Designing an antibody Fv against a bacterial XRE-family transcriptional regulator

An aspartate on a helix of this bacterial XRE-family transcriptional regulator faces the antibody's heavy chain, in a site that also offers an arginine, several glutamates and a hydrophobic patch. All structures and binding effects here are inferred by computation, not observed.

Target: MPTIYLKRTSPLMAQLGANIARELKKLGITQGELSERSGVAASHISYMVRGHGNPTLATLESLADVFGLSVVELLAADSTSRDKS

Starting Fv: VH: QVQLVQSGAEVKKPGASVKVSCKGSGYSITGSAIHWVRQAPGQRLEWIGEIFALQGVRRYNQKFKGRVTLTVDISASTAYMELSSLRSEDTAVYYCARGKWGLSDDHIWGQGTLVTVSS VL: DVVMTQSPLSLPVTPGEPASISCRSSQSLQRSNGYTFLNWYLQKPGQSPQLLIYGASKRASGVPDRFSGSGSGTDFTLKISRVEAEDVGVYYCMQAFQLLLTFGQGTKVEIK

Co-folded model of the target and the binder:
């Protein structure tokens, strides 16, 4: 079933997109590999990396799990402090 | 503490099927893949497959192609592995695990389920 | 398939002495940025596996600092600086570089 992602652009979505791109670079993995490791559709990841969308908390949890981050850390502008849970 | 609790040991005849359950306690099974791994007596650990509950994505070790089915009942917080056409070589302890294999220390394993296939 | 080969397969140790376990992969487990997809697990008698090391060298939460991992590319080492009685069990390396996830044969560590 095709997924329709709500179009939304905001400072938070722009920050999320930047953070996903940063974390991909840190791990040396592609958006396609992030899709494989998270179960999130590659098209949705691409959309979010461009700073768009309105992902569910479940989607954010799945992405954060791959990066070893909390959802709060995944959304944050600065990630110099991190709480493992 | 997050736990994964598996169903009890099973004894099966060759040709039968077994369905092993893996219940998450104290957490949701929706945020990470649930992996299935087995260990036959004296053998190394062997990856069977993974399932992402919310995304509906399933991936299988090709060795088990056509014999294994992974499912999740989200409302019951329970993952299942069904293995059909059992053979004596399928005698093993079957584990479920939640984790991100190599990416973080967030790994939770079930206690294991012994499946014995005897002729 | 990525083949994981451990040595030794059996390692009798004296408490208080160091121990070292080697793991070799049939291909590099390292991404271009240097990150390495290699885990170490301990399976104590009668228990499920527990994670000791991820990313080749990062200790999992709660793992004592006597355990350390090193290596890159295809050659990896787990070291126990001073073996304790509770460290007995079978140690496995595992690669998460690509599916199919694959494990080494295991190294049985026991007190002599």
């Amino acid at each position: 079933m095709p997924t329709i992602y709500l179009k939304r652009t905001s400072p938070l979505m722009a920050q999320l997109g930047a953070n996903i791109a940063r974390e991909l670079k840190k791990l040396g993995i592609t958006q396609g590999e992030l899709s494989e490791r998270s179960g999130v559709a590659a098209s949705h990841i691409s959309y979010m990396v461009r700073g768009h969308g309105n992902p569910t908390l479940a989607t954010l949890e799945s992405l954060a799990d791959v990066f070893g981050l909390s959802v709060v850390e995944l959304l944050a502008a600065d990630s110099t402090s991190r709480d493992k849970s | 503490q997050v736990q994964l609790v598996q169903s009890g040991a099973e004894v099966k005849k060759p040709g039968a099927s077994v369905k092993v359950s893996c219940k998450g306690s104290g957490y949701s099974i929706t945020g990470s893949a649930i992996h299935w791994v087995r260990q036959a007596p004296g053998q190394r650990l062997e990856w069977i497959g993974e399932i992402f509950a919310l995304q509906g994505v399933r991936r299988y070790n090709q060795k088990f192609k056509g014999r294994v089915t992974l499912t999740v009942d989200i409302s019951a917080s329970t993952a299942y592995m069904e293995l059909s056409s059992l053979r004596s070589e399928d005698t093993a302890v079957y584990y479920c695990a939640r984790g991100k294999w190599g990416l973080s220390d967030d790994h939770i394993w079930g206690q294991g389920t012994l499946v014995t296939v005897s002729s | 398939d990525v083949v994981m080969t451990q040595s030794p397969l059996s390692l009798p140790v004296t408490p208080g002495e160091p121990a070292s376990i080697s793991c070799r992969s049939s291909q590099s487990l390292q991404r271009s940025n240097g990150y390495t997809f290699l885990n170490w697990y301990l399976q104590k008698p009668g228990q499920s596996p527990q994670l000791l090391i991820y990313g080749a060298s990062k200790r999992a939460s709660g793992v004592p600092d006597r355990f350390s991992g090193s290596g890159s590319g295809t050659d990896f080492t787990l070291k126990i600086s001073r073996v304790e009685a509770e460290d007995v069990g079978v140690y496995y390396c595992m690669q998460a570089f690509q599916l199919l996830l694959t494990f080494g044969q295991g190294t049985k560590v026991e007190i002599k």

H: and L: mark the binder's heavy and light chains, and target residues, such as that aspartate, D65, have no prefix. Numbering runs sequentially along each chain. Each step modifies the working design, the best so far.

Step 1. Q: H:G31 grazes E61, S62 and D65. L:R31 rests on G28 and salt-bridges E33 near the like-charged R37, which hydrogen-bonds to the L:A96 backbone. What does H:G31N/L:R31Y/L:A96S do? A: It comes out behind in the prediction and is dropped. No reliable pose emerges, so the cause is uncertain, though tyrosine cannot supply the charge that pairs with E33.

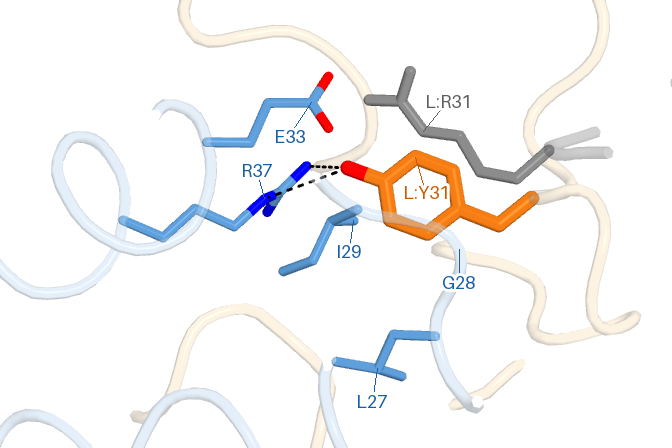
L:R31Y near G28, E33 and R37, with the old side chain gray, the new one orange and target residues blue. These views use one predicted model apiece and draw its polar contacts as dashes; some don't hold up in repeat predictions, and the text doesn't count them.

Step 2. Q: L:F37 lies against R37, while H:G31 and L:R31 sit as before. How does H:G31D/L:R31K/L:F37W fare? A: Computed binding goes down, and the starting design stays. The pose is unresolved. An aspartate near E61 and D65 may be repelled, or tryptophan may be too bulky.

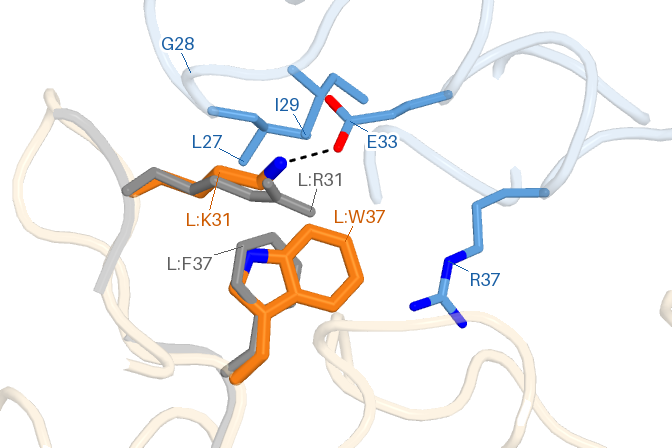
L:R31K and L:F37W beside I29, E33 and R37.

Step 3. Q: H:R98 forms a salt bridge with D65, as L:R31 does with E33. What follows from H:R98L/L:R31Q? A: The pair is expected to hurt and is discarded. There is no dependable structure, but removing positive partners for these acids is a plausible cost.

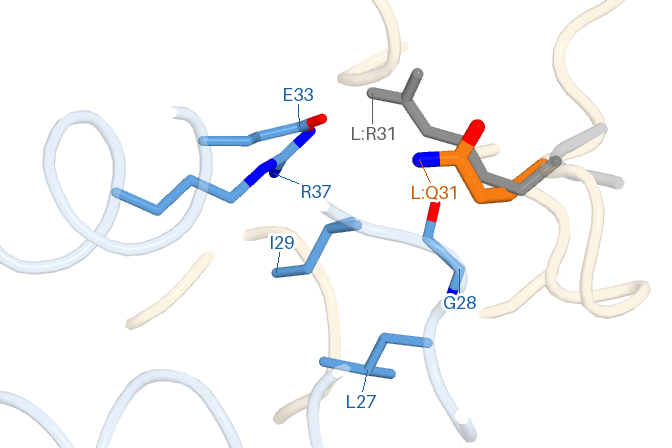
L:R31Q near E33 and R37, overlaid on the earlier design's pose.

Step 4. Q: H:S32 in CDR-H1 hydrogen-bonds to D65, L:R31 pairs with E33, and the L:A96 backbone meets R37. What about H:S32R/L:R31K/L:A96S? A: It is predicted to bind better and becomes the working design. H:R32 lies against D65 and salt-bridges it. L:K31 keeps G28 and E33 without the close like-charge approach to R37, and L:S96 preserves the backbone bond. Better charge matching probably contributes, though no substitution is isolated.

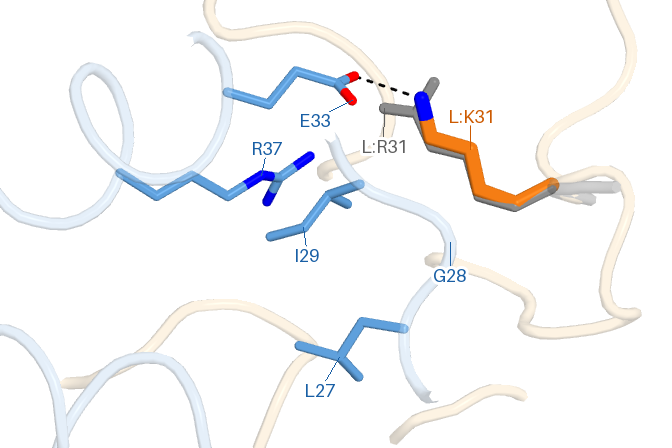
L:R31K with G28, E33 and R37.

Step 5. Q: L:L99 in CDR-L3 now leans on E36. What is the effect of L:L99Y? A: It is predicted to be deleterious, so leucine stays. Tyrosine only brushes E36, suggesting that its rigid ring fits this spot less well than a branched aliphatic chain.

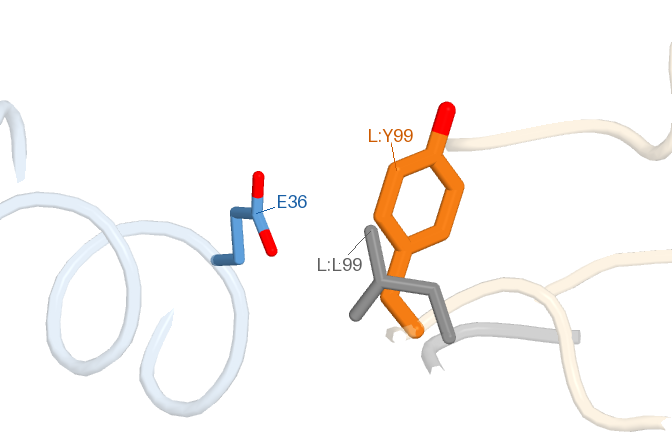
L:L99Y next to E36.

Step 6. Q: H:F52 in CDR-H2 covers R37, S38 and G39, and L:F37 touches I29 and R37. How does H:F52E/L:F37M compare? A: It comes out far behind in the prediction and is rejected. The complex cannot be placed with confidence, so lost aromatic packing around R37 is only a possible explanation.

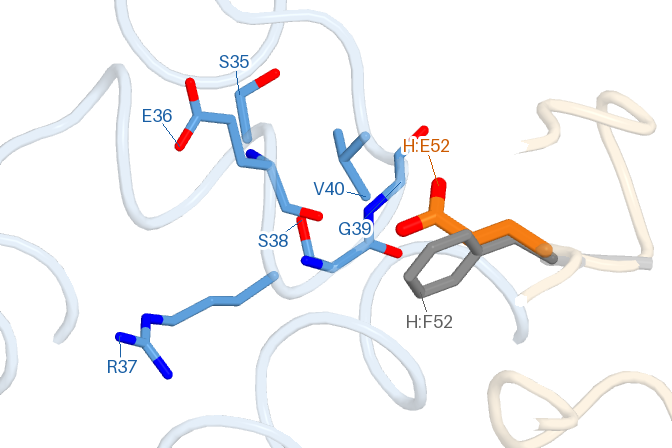
H:F52E near R37, S38 and G39, overlaid on the earlier design's pose.

Step 7. Q: H:D105 in CDR-H3 has no lasting target contact, and L:Y35 rests on L27. What does H:D105K/L:Y35F bring? A: Computed binding goes up, and both substitutions are kept. H:K105 reaches G68 and salt-bridges E73, while L:F35 holds L27 without a hydroxyl. Nearby, H:L103 gains F67, and H:S104 and the H:K100 backbone bond to D65. The charge reversal may help settle the loop against this acidic surface, although its share is untested.

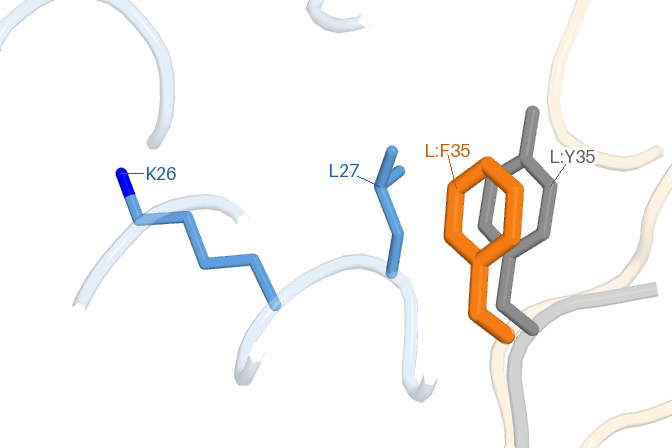
L:Y35F beside K26 and L27.

Step 8. Q: H:F52 now touches S38 and G39. H:K100 lies along R37 and D65, bonding to the latter through its backbone. Does H:F52H/H:K100Y help or hurt? A: It is expected to help and joins the working design. H:H52 hydrogen-bonds to the S38 backbone. H:Y100 retains the lysine's contacts, adds V66 and hydrogen-bonds to R37. The H:A33 backbone gains D65, though H:S104 loses it and H:K105 slips from G68. Rings that both pack and hydrogen-bond may suit this polar patch.

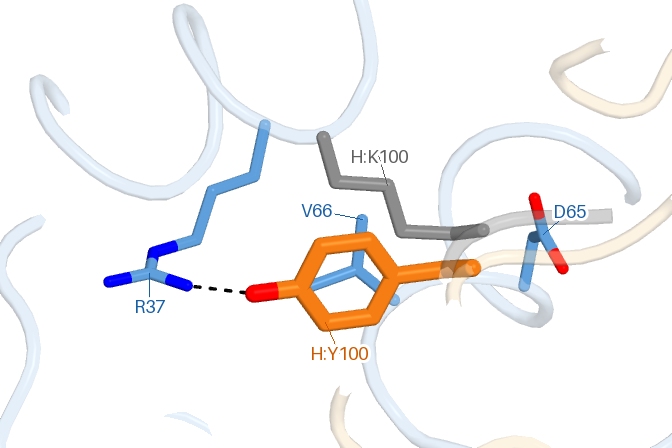
H:K100Y among R37, D65 and V66.

Step 9. Q: H:G99 skims D65, H:Y100 spans R37, D65 and V66, and L:F35 meets L27. What happens with H:G99D/H:Y100F/L:F35M? A: The variant is predicted to bind worse and is set aside. H:D99 puts negative charge near D65, H:F100 makes no stable contact, and L:M35 still reaches L27. Repulsion and the missing tyrosine hydroxyl are both plausible causes.

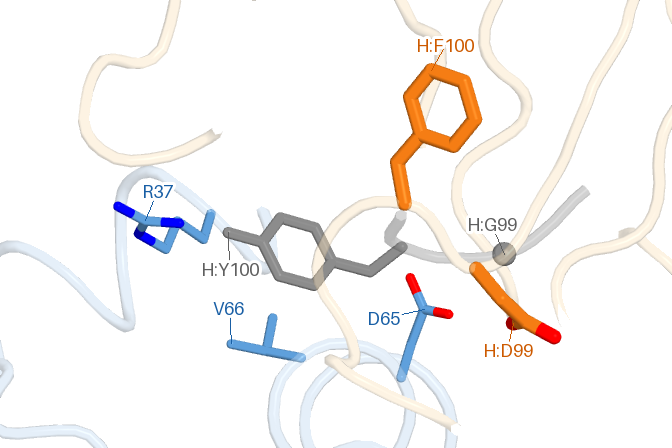
H:Y100F and H:G99D with R37, D65 and V66.

Step 10. Q: H:R59 lies against E36 and hydrogen-bonds to its backbone, whereas L:S61 in CDR-L2 has no regular target partner. Where does H:R59Q/L:S61D land? A: It comes out behind in the prediction, leaving the working design unchanged. H:Q59 hardly reaches E36 and L:D61 remains unengaged, so the lost arginine contact seems the likelier cause.

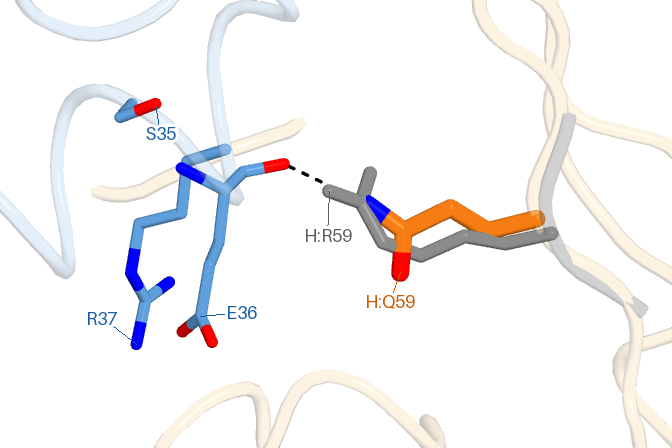
H:R59Q near S35, E36 and R37.

Step 11. Q: H:Y100 engages R37, D65 and V66, L:F37 touches I29, and L:S61 is unengaged. What comes of H:Y100H/L:F37D/L:S61T? A: Computed binding goes down sharply, and none is kept. With no trustworthy pose, contacts cannot explain this. Histidine has less reach than tyrosine, and aspartate would be a poor partner for hydrophobic I29.

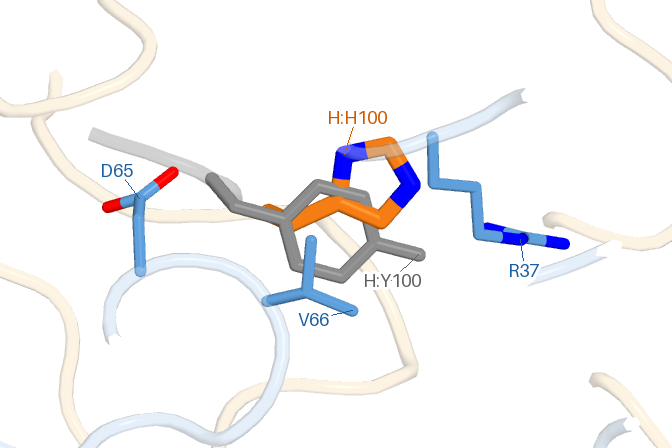
H:Y100H beside R37, D65 and V66.

Step 12. Q: L:N33 in CDR-L1 hydrogen-bonds to the backbone of K25 and K26, and the L:S96 backbone bonds to R37. How does L:N33E/L:S96R do? A: It is predicted to be strongly deleterious and is dropped. L:E33 disengages, while L:R96 keeps its bond but brings positive charge close to R37. That repulsion may matter, as may glutamate's inability to donate hydrogen bonds to backbone carbonyls.

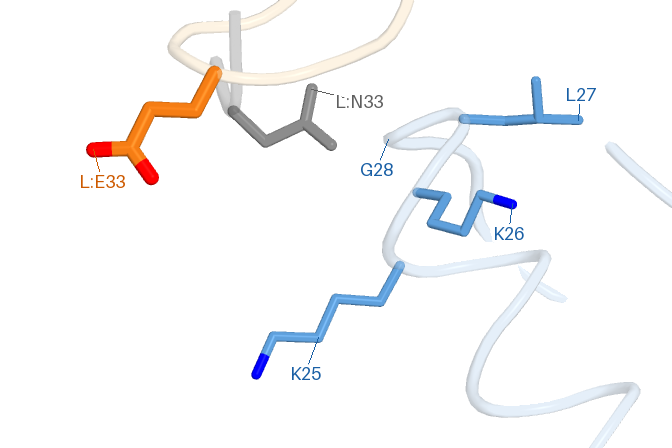
L:N33E near K25, K26 and L27.

Step 13. Q: H:H52 touches S38 and bonds to its backbone. What does H:H52R do? A: It comes out ahead in the prediction and is carried forward. H:R52 stays against S38, hydrogen-bonds to the R37 backbone and salt-bridges D65. Neighbouring contacts shift, with H:T30 gaining E61 and H:Q55 trading V40 for S62. This lone substitution earns the credit, probably because arginine combines hydrogen-bond donors with the length and charge to engage D65.

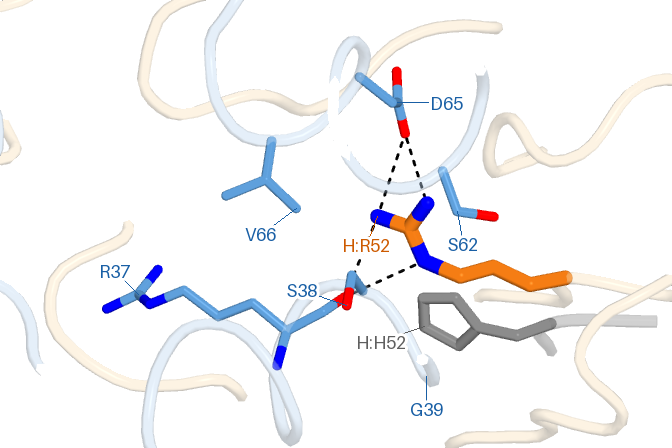
H:H52R among R37, S38 and D65.

Step 14. Q: H:R32 now salt-bridges E61 and D65, touches A64 and bonds to the L69 backbone, while H:R52 links R37, S38 and D65. What if H:R32S/H:R52F restores the starting residues? A: The reversal is expected to hurt, so both arginines stay. H:S32 hydrogen-bonds to D65 and H:F52 covers R37 through G39, but these neutral contacts apparently do not make up for the salt bridges.

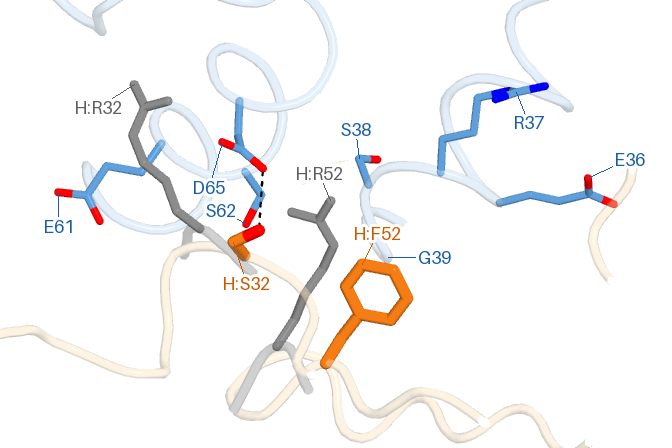
H:R52F and H:R32S with R37, S38, E61 and D65.

Step 15. Q: H:R32 pairs with E61 and D65, H:L103 nestles against L27 and F67, and L:F35 also meets L27. How does H:R32N/H:L103R/L:F35R fare? A: It is predicted to bind far worse and is rejected. H:N32 merely touches D65, and L:R35 stays on L27. H:R103 leaves the hydrophobic patch for a salt bridge with D83, close to the like-charged K26. That new pairing seems a poor trade for the lost packing and H:R32 bridges.

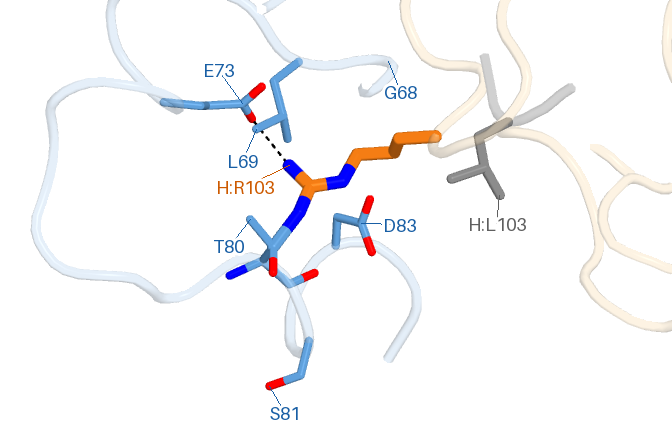
H:L103R near G68, E73 and D83, with the earlier binder overlaid on the new pose.

Step 16. Q: The H:A33 backbone bonds to D65, H:K105 now only grazes G68 and E73, and L:F37 rests on I29. What follows from H:A33N/H:K105Q/L:F37V? A: Computed binding goes down steeply, and the working design stands. No convincing pose is available to distinguish among crowding by asparagine, lost charge and valine's smaller packing surface.

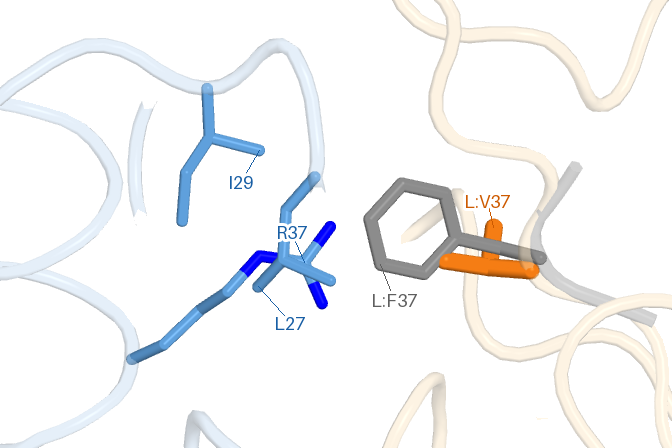
L:F37V near L27, I29 and R37, overlaid on the earlier design's pose.

Step 17. Q: H:T30 touches E61, H:R52 links R37, S38 and D65, and L:N33 bonds to the K25 and K26 backbone. What about H:T30R/H:R52L/L:N33E? A: It comes out far behind in the prediction and is discarded. H:R30 salt-bridges E61, but H:R32 loses its own bridge there. H:L52 makes only glancing contact, and L:E33 again disengages. Moving a salt bridge to another residue probably does little to offset those losses.

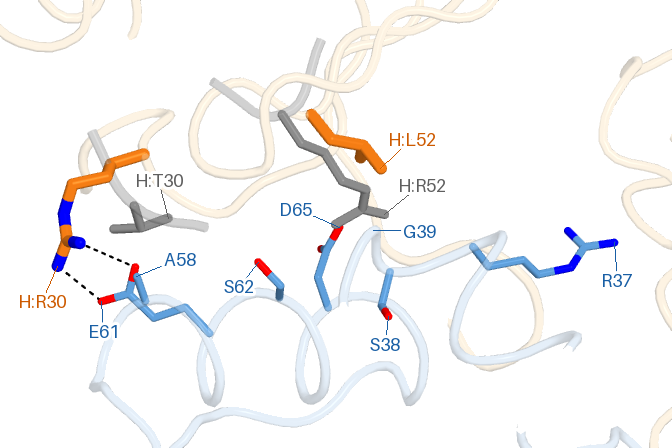
H:R52L and H:T30R with R37, S38, E61 and D65.

The best design is that of step 13, predicted to bind far better than the start, with a confidently modelled interface. It carries H:S32R/H:F52R/H:K100Y/H:D105K/L:R31K/L:Y35F/L:A96S.

Final Fv: VH: QVQLVQSGAEVKKPGASVKVSCKGSGYSITGRAIHWVRQAPGQRLEWIGEIRALQGVRRYNQKFKGRVTLTVDISASTAYMELSSLRSEDTAVYYCARGYWGLSKDHIWGQGTLVTVSS VL: DVVMTQSPLSLPVTPGEPASISCRSSQSLQKSNGFTFLNWYLQKPGQSPQLLIYGASKRASGVPDRFSGSGSGTDFTLKISRVEAEDVGVYYCMQSFQLLLTFGQGTKVEIK

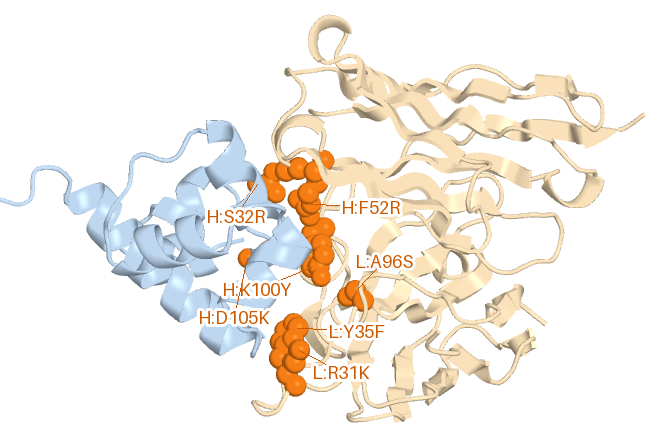
The whole final complex, with the target pale blue, the binder pale orange and side chains that differ from the start as orange spheres.

The predictions favor long, positive side chains around the target's acids: H:R32 at E61 and D65, H:R52 at D65, and L:K31 at E33. They favor hydrogen-bonding groups where H:Y100 meets R37 and where H:R59 and L:N33 meet exposed backbone. Nonpolar packing completes the interface, with H:L103 on L27 and F67, L:F35 on L27, L:F37 on I29 and L:L99 along E36 and R37.

They disfavor acids near D65 or in place of L:N33, arginine in place of L:S96, charges on the hydrophobic patch and tyrosine in place of L:L99. Every variant replacing L:F37 also lacks a reliable pose. Only H:H52R and L:L99Y are tested alone, so the other preferences are inferred from combined substitutions.